The target is a tyrosine-type recombinase/integrase from Nostocales.

Target sequence: MLTVIIHALLLMFRHGLRVGEAVGAKCGLRWDALMWAERQIFITREKGSDSGVHPLRDDELVLLKELREMLPDSKYIFVSERGEVMSTDAVRKLLGRLAAQAGLDIKVHCHMMRHACGYYLVNQGYNTREIQDFLGHRDIKHTEKYTKLNARRFLNFDWGDL

Starting minibinder sequence: DDDDDEFEELLKYLSESEKGLLMAMLLYIAKFEKGNVEKIFKKLYPMIEDEKAKKIFKNFYEAIKQ

Structure prediction before any mutation:
């Protein structure tokens, strides 16, 4: 079960999900949201954010196939060994343990995963509107906080051969 | 000690790309939350066995430590 919880965390980071958008009964990821042929998954966002479709990478599709074969049948992707939808508390607890073992001196909360995703995408050079859409932010101000922390946005300024 | 052993034991169940993603996740949380990125890198880097994965993780660190 710990490896299943870690994979939920990794999807949260890669797709900028809140914990309730990955696991739990309300907005947790479902098998019927997964479009195998299109290599896409529909992300149901919590109140205040826009839902949307995200692409899936090859390694994510392999993982999802393995989970479907290993875990009990359910409408939810992330379930316990008994087939109950995985709780947000299980994810929070594991994240806290991993962070402590990695030596983070701060208290880590699941919403930090979504912020880390936004910061990563800004650092890779994607524009603010694309990141806003990916994260489901309705107000650009939420996304712009990442750009202020990233001096890398100035690296593309062209000074020629000066 | 026992906590470090548990973390390393858990990593054995991840592919090298999954290890890299997990480590990158922890680094970016640290950077965004103004944690000690260097301390975390020095602790996590020796835990990666695959040389390709180690290089990728180091590149993430070098990109964000500035």
């Amino acid at each position: 079960m710990l490896t299943v919880i870690i994979h939920a965390l990794l999807l949260m980071f890669r797709h900028g999900l809140r914990v309730g958008e990955a696991v739990g009964a309300k907005c947790g990821l479902r098998w019927d949201a997964l479009m195998w042929a299109e290599r896409q998954i529909f992300i149901t966002r919590e109140k205040g954010s826009d839902s949307g479709v995200h692409p899936l990478r090859d390694d994510e599709l392999v993982l999802l196939k393995e989970l479907r074969e290993m875990l009990p049948d359910s409408k939810y992707i992330f379930v316990s060994e008994r087939g109950e939808v995985m709780s947000t508390d299980a994810v929070r607890k594991l994240l806290g343990r991993l962070a402590a073992q990695a030596g983070l001196d701060i208290k880590v909360h699941c919403h930090m995963m979504r912020h880390a995703c936004g910061y990563y995408l800004v650092n890779q050079g994607y524009n603010t509107r694309e990141i806003q859409d990916f994260l489901g932010h309705r107000d650009i101000k939420h996304t712009e906080k990442y750009t202020k922390l990233n001096a890398r946005r100035f690296l593309n300024f062209d000074w020629g051969d000066l | 000690d026992d906590d470090d052993d548990e973390f390393e034991e858990l990593l054995k169940y991840l592919s090298e790309s999954e290890k890299g993603l997990l480590m990158a996740m922890l680094l970016y949380i640290a950077k965004f939350e103004k944690g000690n990125v260097e301390k975390i890198f020095k602790k996590l880097y020796p835990m990666i066995e695959d040389e390709k994965a180690k290089k990728i993780f180091k590149n993430f660190y070098e990109a964000i430590k500035q």

Every structure and binding outcome here comes from computational prediction, and none has been measured.

Is a design with L21E, E33Q and I64V an improvement over the starting binder? The binder's L21 rests on target L10 and F13, E33 lies against target I106 and M112, and I64 grazes target N123.

Prediction: No, it's a step backward. E21 keeps its neighbours and forms a salt bridge with target R14, but also sits near the negative charge of target D59. Q33 keeps its contacts, while V64 loses touch. Repulsion and a charge on a hydrophobic patch may outweigh the new bridge.

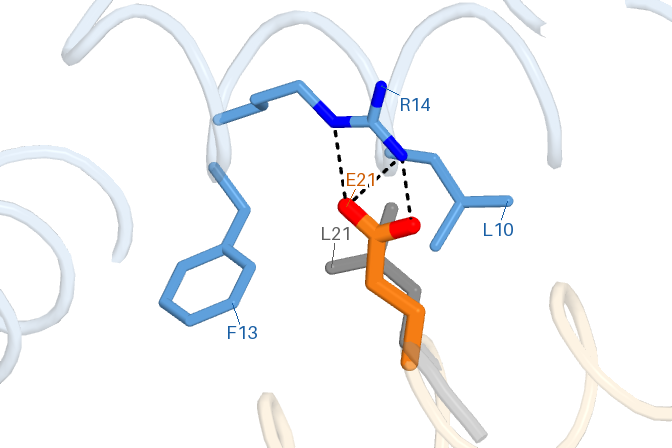
L21E beside target L10, F13 and R14, with the old side chain gray, the new one orange and target residues blue. Each close-up shows one of several predicted models, with close polar atoms joined by dashes; the discussion ignores those that don't recur across predictions.

Are F7V, L22K and E33D expected to weaken binding? In the binder's first helix, F7 lies on target L98 and Q101. In the second, L22 meets target L10, and E33 meets target I106 and M112.

Prediction: Yes, much weaker binding is predicted. The variant finds no reliable placement, so its contacts are unknown. Shrinking one hydrophobic side chain and replacing another with a charge could both undermine the packing.

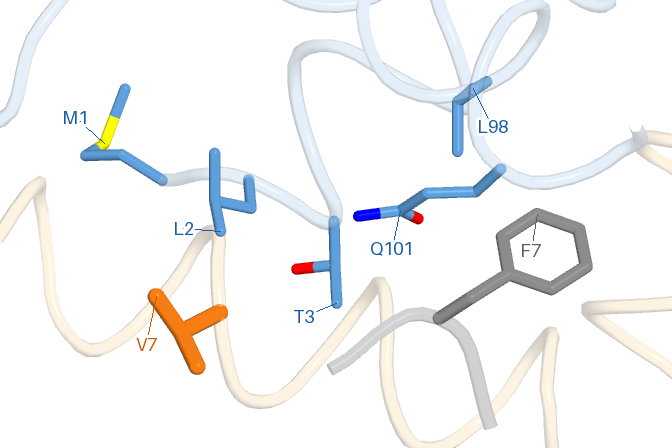
F7V, with the variant laid onto the earlier design's pose, near target L2, L98 and Q101.

How do E8K and Y28E alter recognition of the target? The binder's E8 has no lasting contact, while Y28, in the second helix, lies against target Y119 and Y120 and hydrogen bonds to N123.

Prediction: Recognition worsens sharply, and the binding arrangement becomes uncertain. Trading an aromatic ring for a charge beside the target's tyrosines is a plausible cause, though the charge reversal at position 8 may contribute.

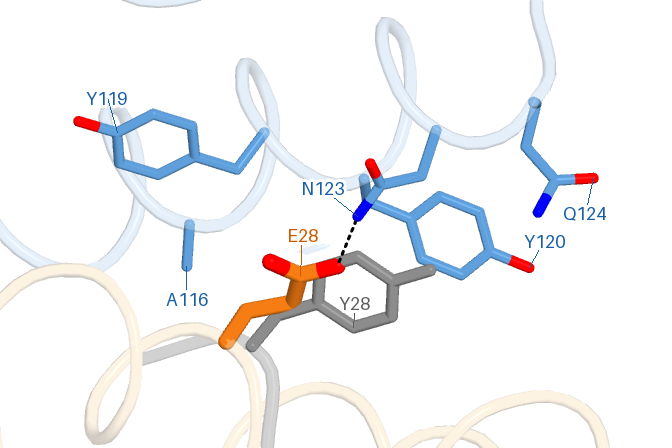
Y28E beside target A116, Y119, Y120 and N123.

Do F32Y and E33L cost us anything in binding? The binder's F32 nestles among target H115, Y119, Y146 and L149, next to where E33 meets target I106 and M112.

Prediction: Yes, a great deal of predicted binding is lost. One edit adds a hydroxyl and the other removes a charge, but without a trustworthy model of the complex, neither can be singled out.

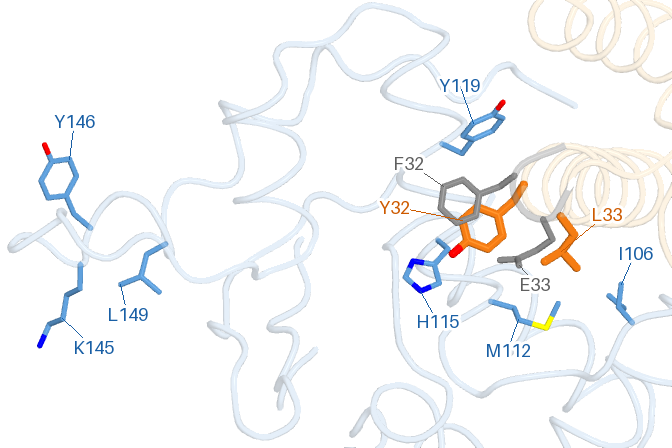
F32Y and E33L among target I106, M112, H115, Y119, Y146 and L149.

Does the pair D4E and E33R make a better binder, a worse one or an equivalent one? D4, in the binder's opening loop, brushes target Q101, and E33 sits on target I106 and M112.

Prediction: A worse binder. Both new residues keep the old contacts, and binder L22 even picks up target I6. The contacts don't explain the loss, though reversing the charge at position 33 is the larger chemical change.

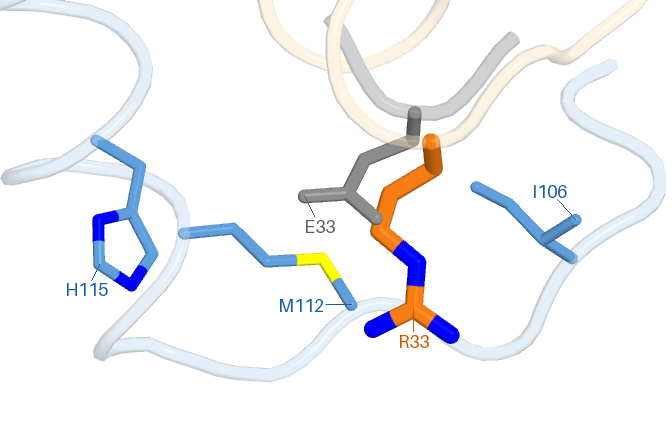
E33R near target I106, M112 and H115.

Do A24H and F32Y improve on the best design so far, still the starting one? The binder's A24 just reaches target F13, and F32 touches target H115, Y119, Y146 and L149.

Prediction: No, this is a step backward. H24 makes no lasting contact, and Y32 keeps only Y119. Binder I40 gains target G103, but binder I29, K31 and L44 lose target M112, Y119 and A102, respectively. Such scattered changes suggest that the binder sits a little differently.

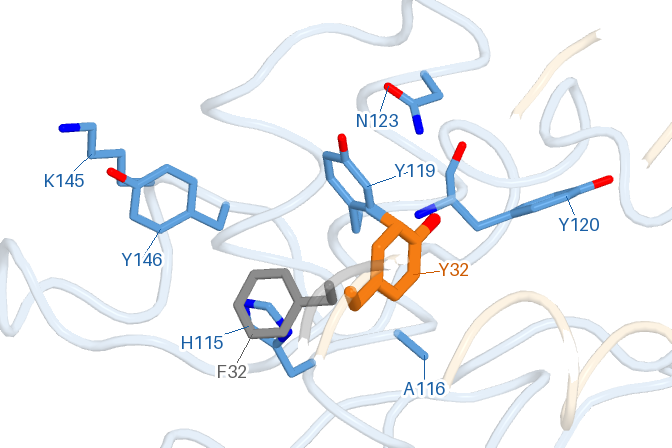
F32Y near target H115, Y119 and Y146.

Is a design with D4T, L10M and E33L expected to bind less well? The binder's D4 grazes target Q101, L10 in the first helix fits against target L2 and I6, and E33 touches target I106 and M112.

Prediction: Yes, far weaker binding is predicted, with no dependable placement on the target. Methionine is hydrophobic but may fit less snugly than leucine. E33L also appears in an earlier large loss, so the cause stays open.

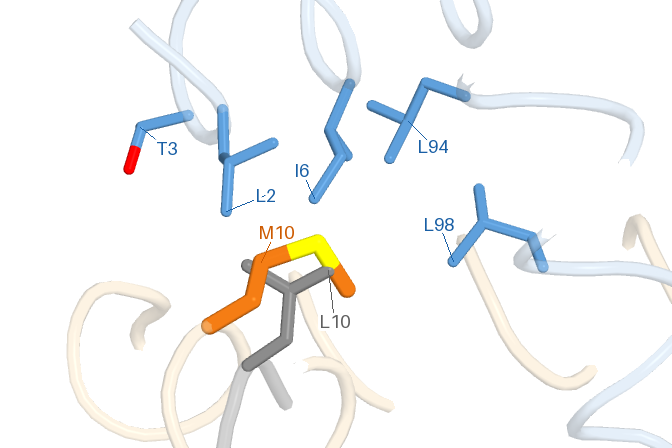
L10M near target L2, T3, I6 and L98.

What do Y13K and I40V do to recognition? The binder's Y13 makes glancing contact with target T3, and I40, in the third helix, rests on target L104.

Prediction: Recognition improves. K13 still only skims T3, while V40 touches both A102 and L104. Binder K43 loses its hydrogen bond to the target's Q101 backbone. The smaller valine may let the helix settle against the target's loop, though the credit belongs to the pair. Both edits carry forward in the new best design so far.

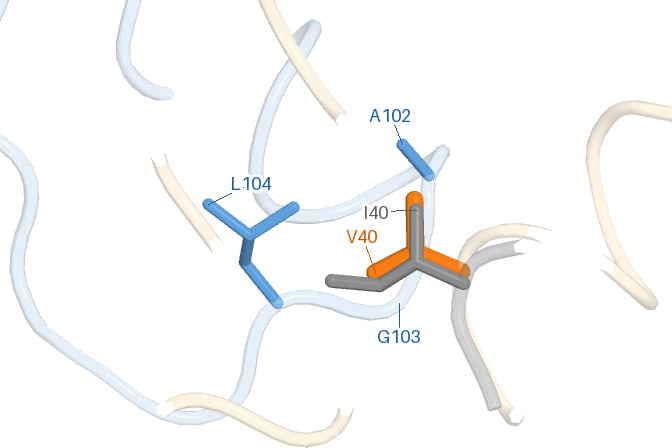
I40V against target A102, G103 and L104.

Is there a binding cost to D3H and V40Y? The binder's D3 has a backbone hydrogen bond with target Q101, and V40 sits against target A102 and L104.

Prediction: Yes, the loss is large, and the complex can't be modelled with any assurance. A spot that accommodates isoleucine and valine may have no room for tyrosine, although D3H could share the blame.

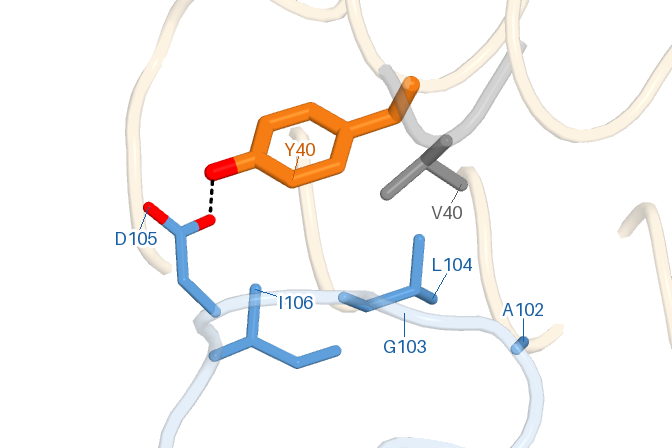
V40Y beside target A102, G103, L104 and D105.

How should we rate K31S with I64F: better, worse or equivalent? Both binder positions are peripheral, with K31 brushing target Y119 and I64, in the fourth helix, brushing target N123.

Prediction: Much worse, with no convincing bound arrangement. Such light contacts don't account for it, and an effect on the binder's own fold is only a guess.

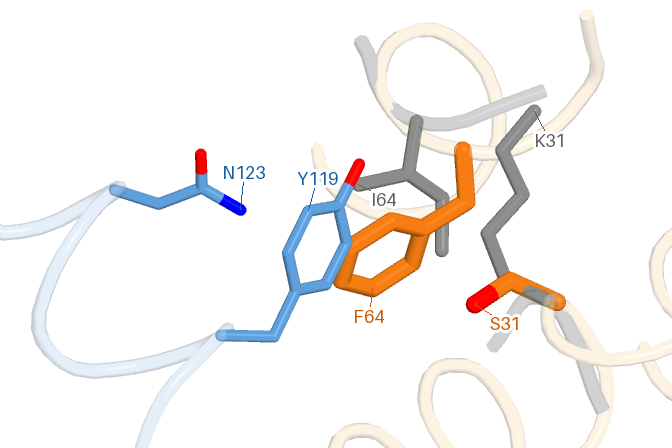
I64F and K31S, with the variant laid onto the earlier design's pose, near target Y119 and N123.

Is the E6Y and Y28M variant an improvement over the best design so far? The binder's E6 forms a salt bridge with target R97, while Y28 lies on target Y119, Y120 and N123 and hydrogen bonds to the last.

Prediction: No, it's on par. Y6 turns to target L2, and M28 rests on target A116 and Y119. Binder D3 takes over the bridge to R97, while binder I48 and I56 reach target W159 and F157. These gains may offset the lost contacts. Neither edit is kept.

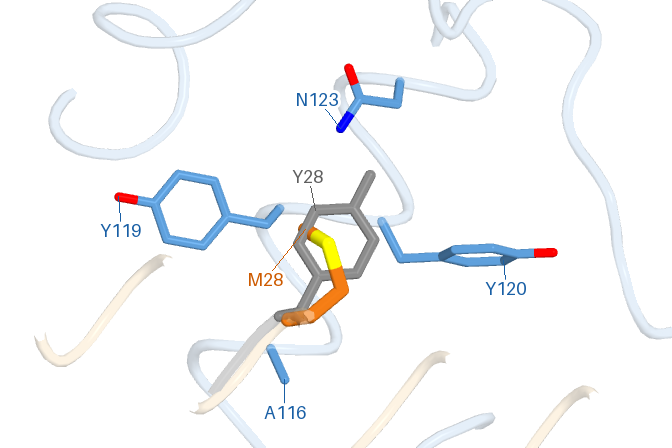
Y28M, with the old binder laid onto the new pose, near target A116, Y119, Y120 and N123.

Is a design with D3N, F32Y and K43R predicted to bind less well? In the best design so far, D3 has its backbone hydrogen bond with target Q101, F32 touches target H115, and K43 in the third helix lies on target Q101 and A102.

Prediction: No, better binding is predicted. N3 keeps the backbone bond, Y32 lies on target Y119, and R43 hydrogen bonds to the Q101 backbone while staying on A102. Binder L26 gains target L104, and E33 lets go of target I106. Arginine's reach may help restore the bond that lysine had lost. F32Y appears in two earlier losses, so its own value is unclear. All three edits carry forward.

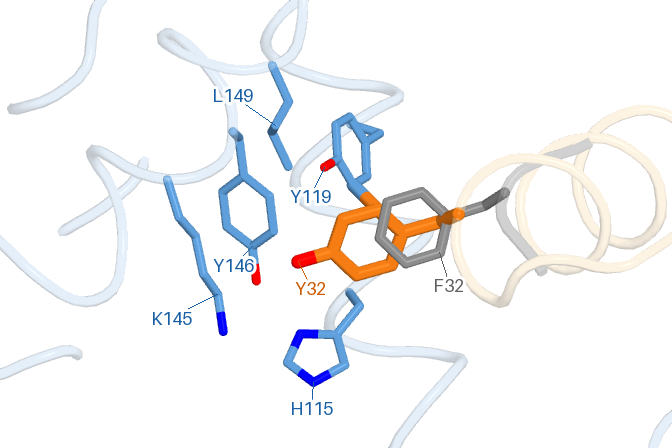
F32Y near target H115, Y119, Y146 and L149.

How do L26F and M47F change the way the binder recognises the target? L26, in its second helix, touches target L98 and L104, while M47, in its third, has no regular target partner.

Prediction: Recognition improves. F26 spreads across target L95, L98, A99, A102 and L104, so the larger ring probably fills a hydrophobic hollow that leucine only partly occupied. F47 stays off the target, though it could help indirectly. Binder N36 gains a hydrogen bond to target D105 and binder F57 reaches target L162, while K39 and V40 lose their packing against target D105 and A102, respectively. Both edits join the best design so far.

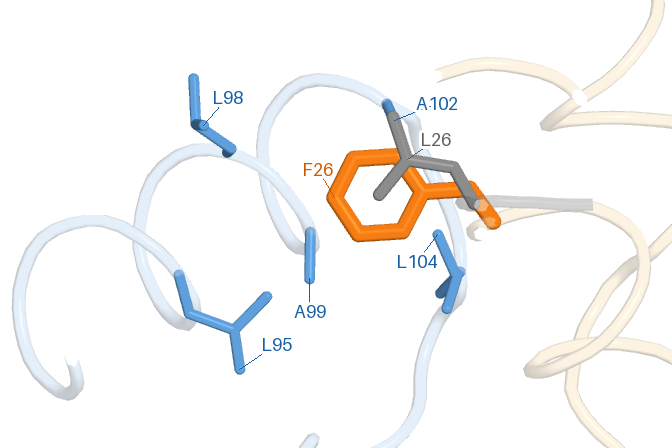
L26F among target L95, L98, A99, A102 and L104.

Do we give up any binding with L10R, E33K and K52E? The binder's L10 sits on target L2 and I6, E33 touches target M112, and K52 in the fourth helix forms a salt bridge with target D161.

Prediction: Yes, much of the predicted binding is lost. R10 swaps hydrophobic packing for a hydrogen bond to target T3, and E52 leaves D161, as expected for like charges. K33 touches target I106 and M112, but binder E6 loses its bridge to target R97. The lost packing and charge pairs probably add up.

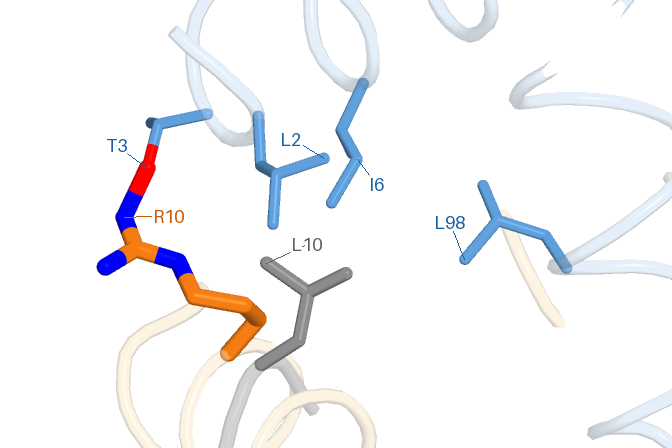
L10R near target L2, T3 and I6.

Where do D4Y and L10A leave the binder: better, worse or equivalent? Its D4 skims target Q101, and L10 covers target L2 and I6.

Prediction: Worse. Y4 makes fuller contact with Q101, but A10 reaches only L2. Alanine is probably too short to cover this hydrophobic patch, and the tyrosine doesn't appear to compensate.

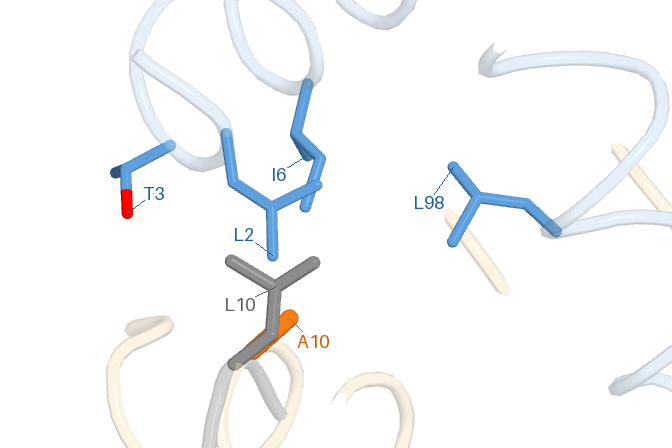
L10A near target L2, T3 and I6.

Are Y28E and E33L an advance on the best design so far? The binder's Y28 spans target A116, Y119, Y120 and N123, hydrogen bonding to N123, and E33 rests on target M112.

Prediction: No, they're a step backward. E28 keeps most of those contacts, including the hydrogen bond, while L33 adds target I106 and binder Y32 adds target H115. However, binder I29 leaves M112, and binder N36 loses its hydrogen bonds to target L104 and D105. Loosening at that target loop may matter more than the added packing.

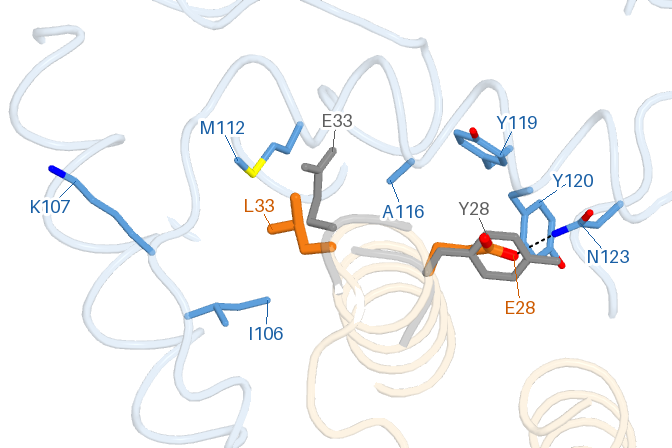
Y28E and E33L near target I106, M112, A116, Y119, Y120 and N123.

Is the variant with E6L and E33L expected to bind less well? The binder's E6 pairs with the charge of target R97, and E33 lies against target M112.

Prediction: Yes, weaker binding is predicted. L6 trades the salt bridge for contact with target L2, and L33 stays on M112. Again, binder I29 leaves M112 and N36 loses its bonds to target L104 and D105. E33L is the edit shared with the previous design, which suggests it disturbs this region, although it is never tried alone.

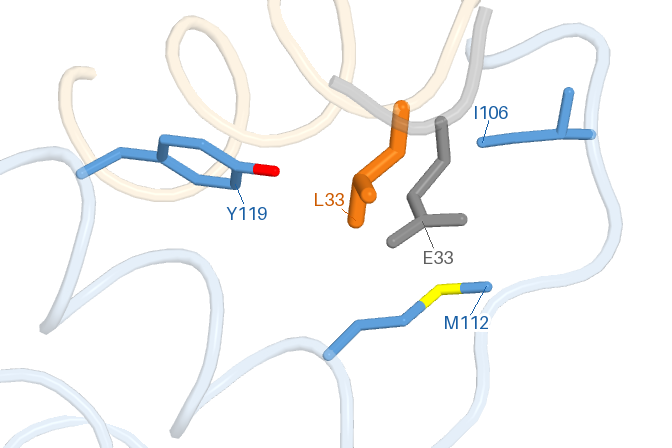
E33L near target I106, M112 and Y119.

What effect do F7M and A30G have on recognition? The binder's F7 lies across target L98, Q101 and A102, and A30, in the second helix, only brushes target L104.

Prediction: Recognition is essentially unchanged. M7 keeps the same partners and adds a backbone hydrogen bond with Q101, while G30 still brushes L104. Binder N3 and E6 gain contact with Q101, and binder L10 with L98, but binder L14 and L44 lose target I6 and A102. Methionine seems long enough to stand in for the ring. Neither edit is kept.

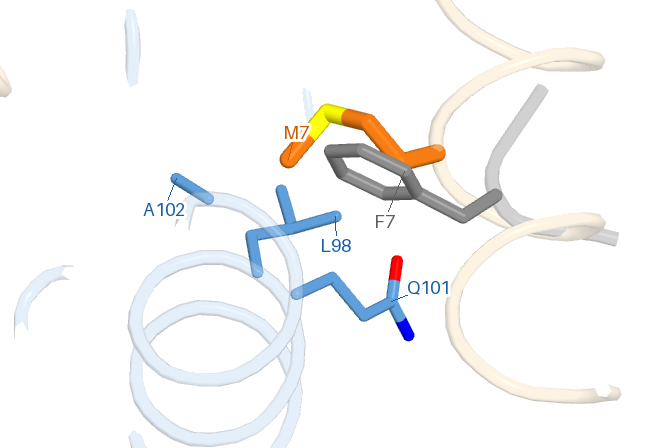
F7M beside target L98, Q101 and A102.

The best design overall carries D3N, Y13K, L26F, F32Y, I40V, K43R and M47F. It is predicted to bind far better than the starting design, with a confidently modelled interface.

Final sequence: DDNDDEFEELLKKLSESEKGLLMAMFLYIAKYEKGNVEKVFKRLYPFIEDEKAKKIFKNFYEAIKQ

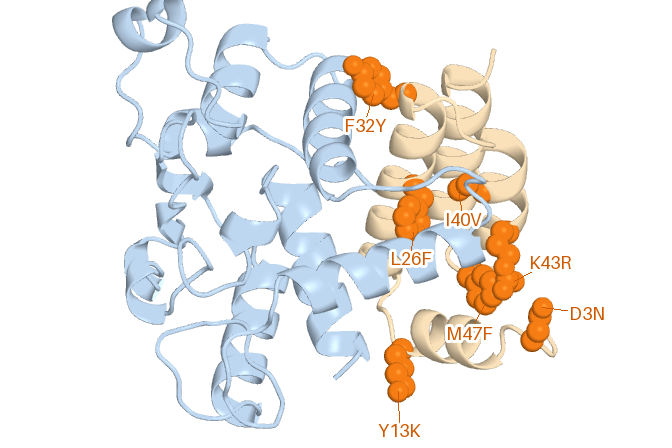
The final complex, with the target pale blue, the binder pale orange and side chains that differ from the start as orange spheres.

For this target, the predictions favor a broad hydrophobic face centred on the binder's second helix. F26 occupies the hollow around target L95, L98 and L104, while M25 covers target F13 and M113 and I29 covers target V108 and M112. Position 28 suits tyrosine, or perhaps methionine, against target Y119. In the first helix, they favor a long hydrophobic side chain at 7 and leucine at 10, facing target L98, L2 and I6. In the third, they favor a compact one such as valine at 40, beside target L104.

Around that face, the favored design places polar partners: binder E6 with target R97, E18 with H7, N36 and K39 with D105, R43 with the Q101 backbone, and K52 with D161. Glutamate is the safest choice at 33, since every design that replaces it is predicted to bind less well.

The predictions argue against charges at binder positions 10, 21, 22 and 28, small side chains at 7 and 10, a bulky ring at 40 and an acid at 52. Because edits always come in groups, each of these preferences remains an inference.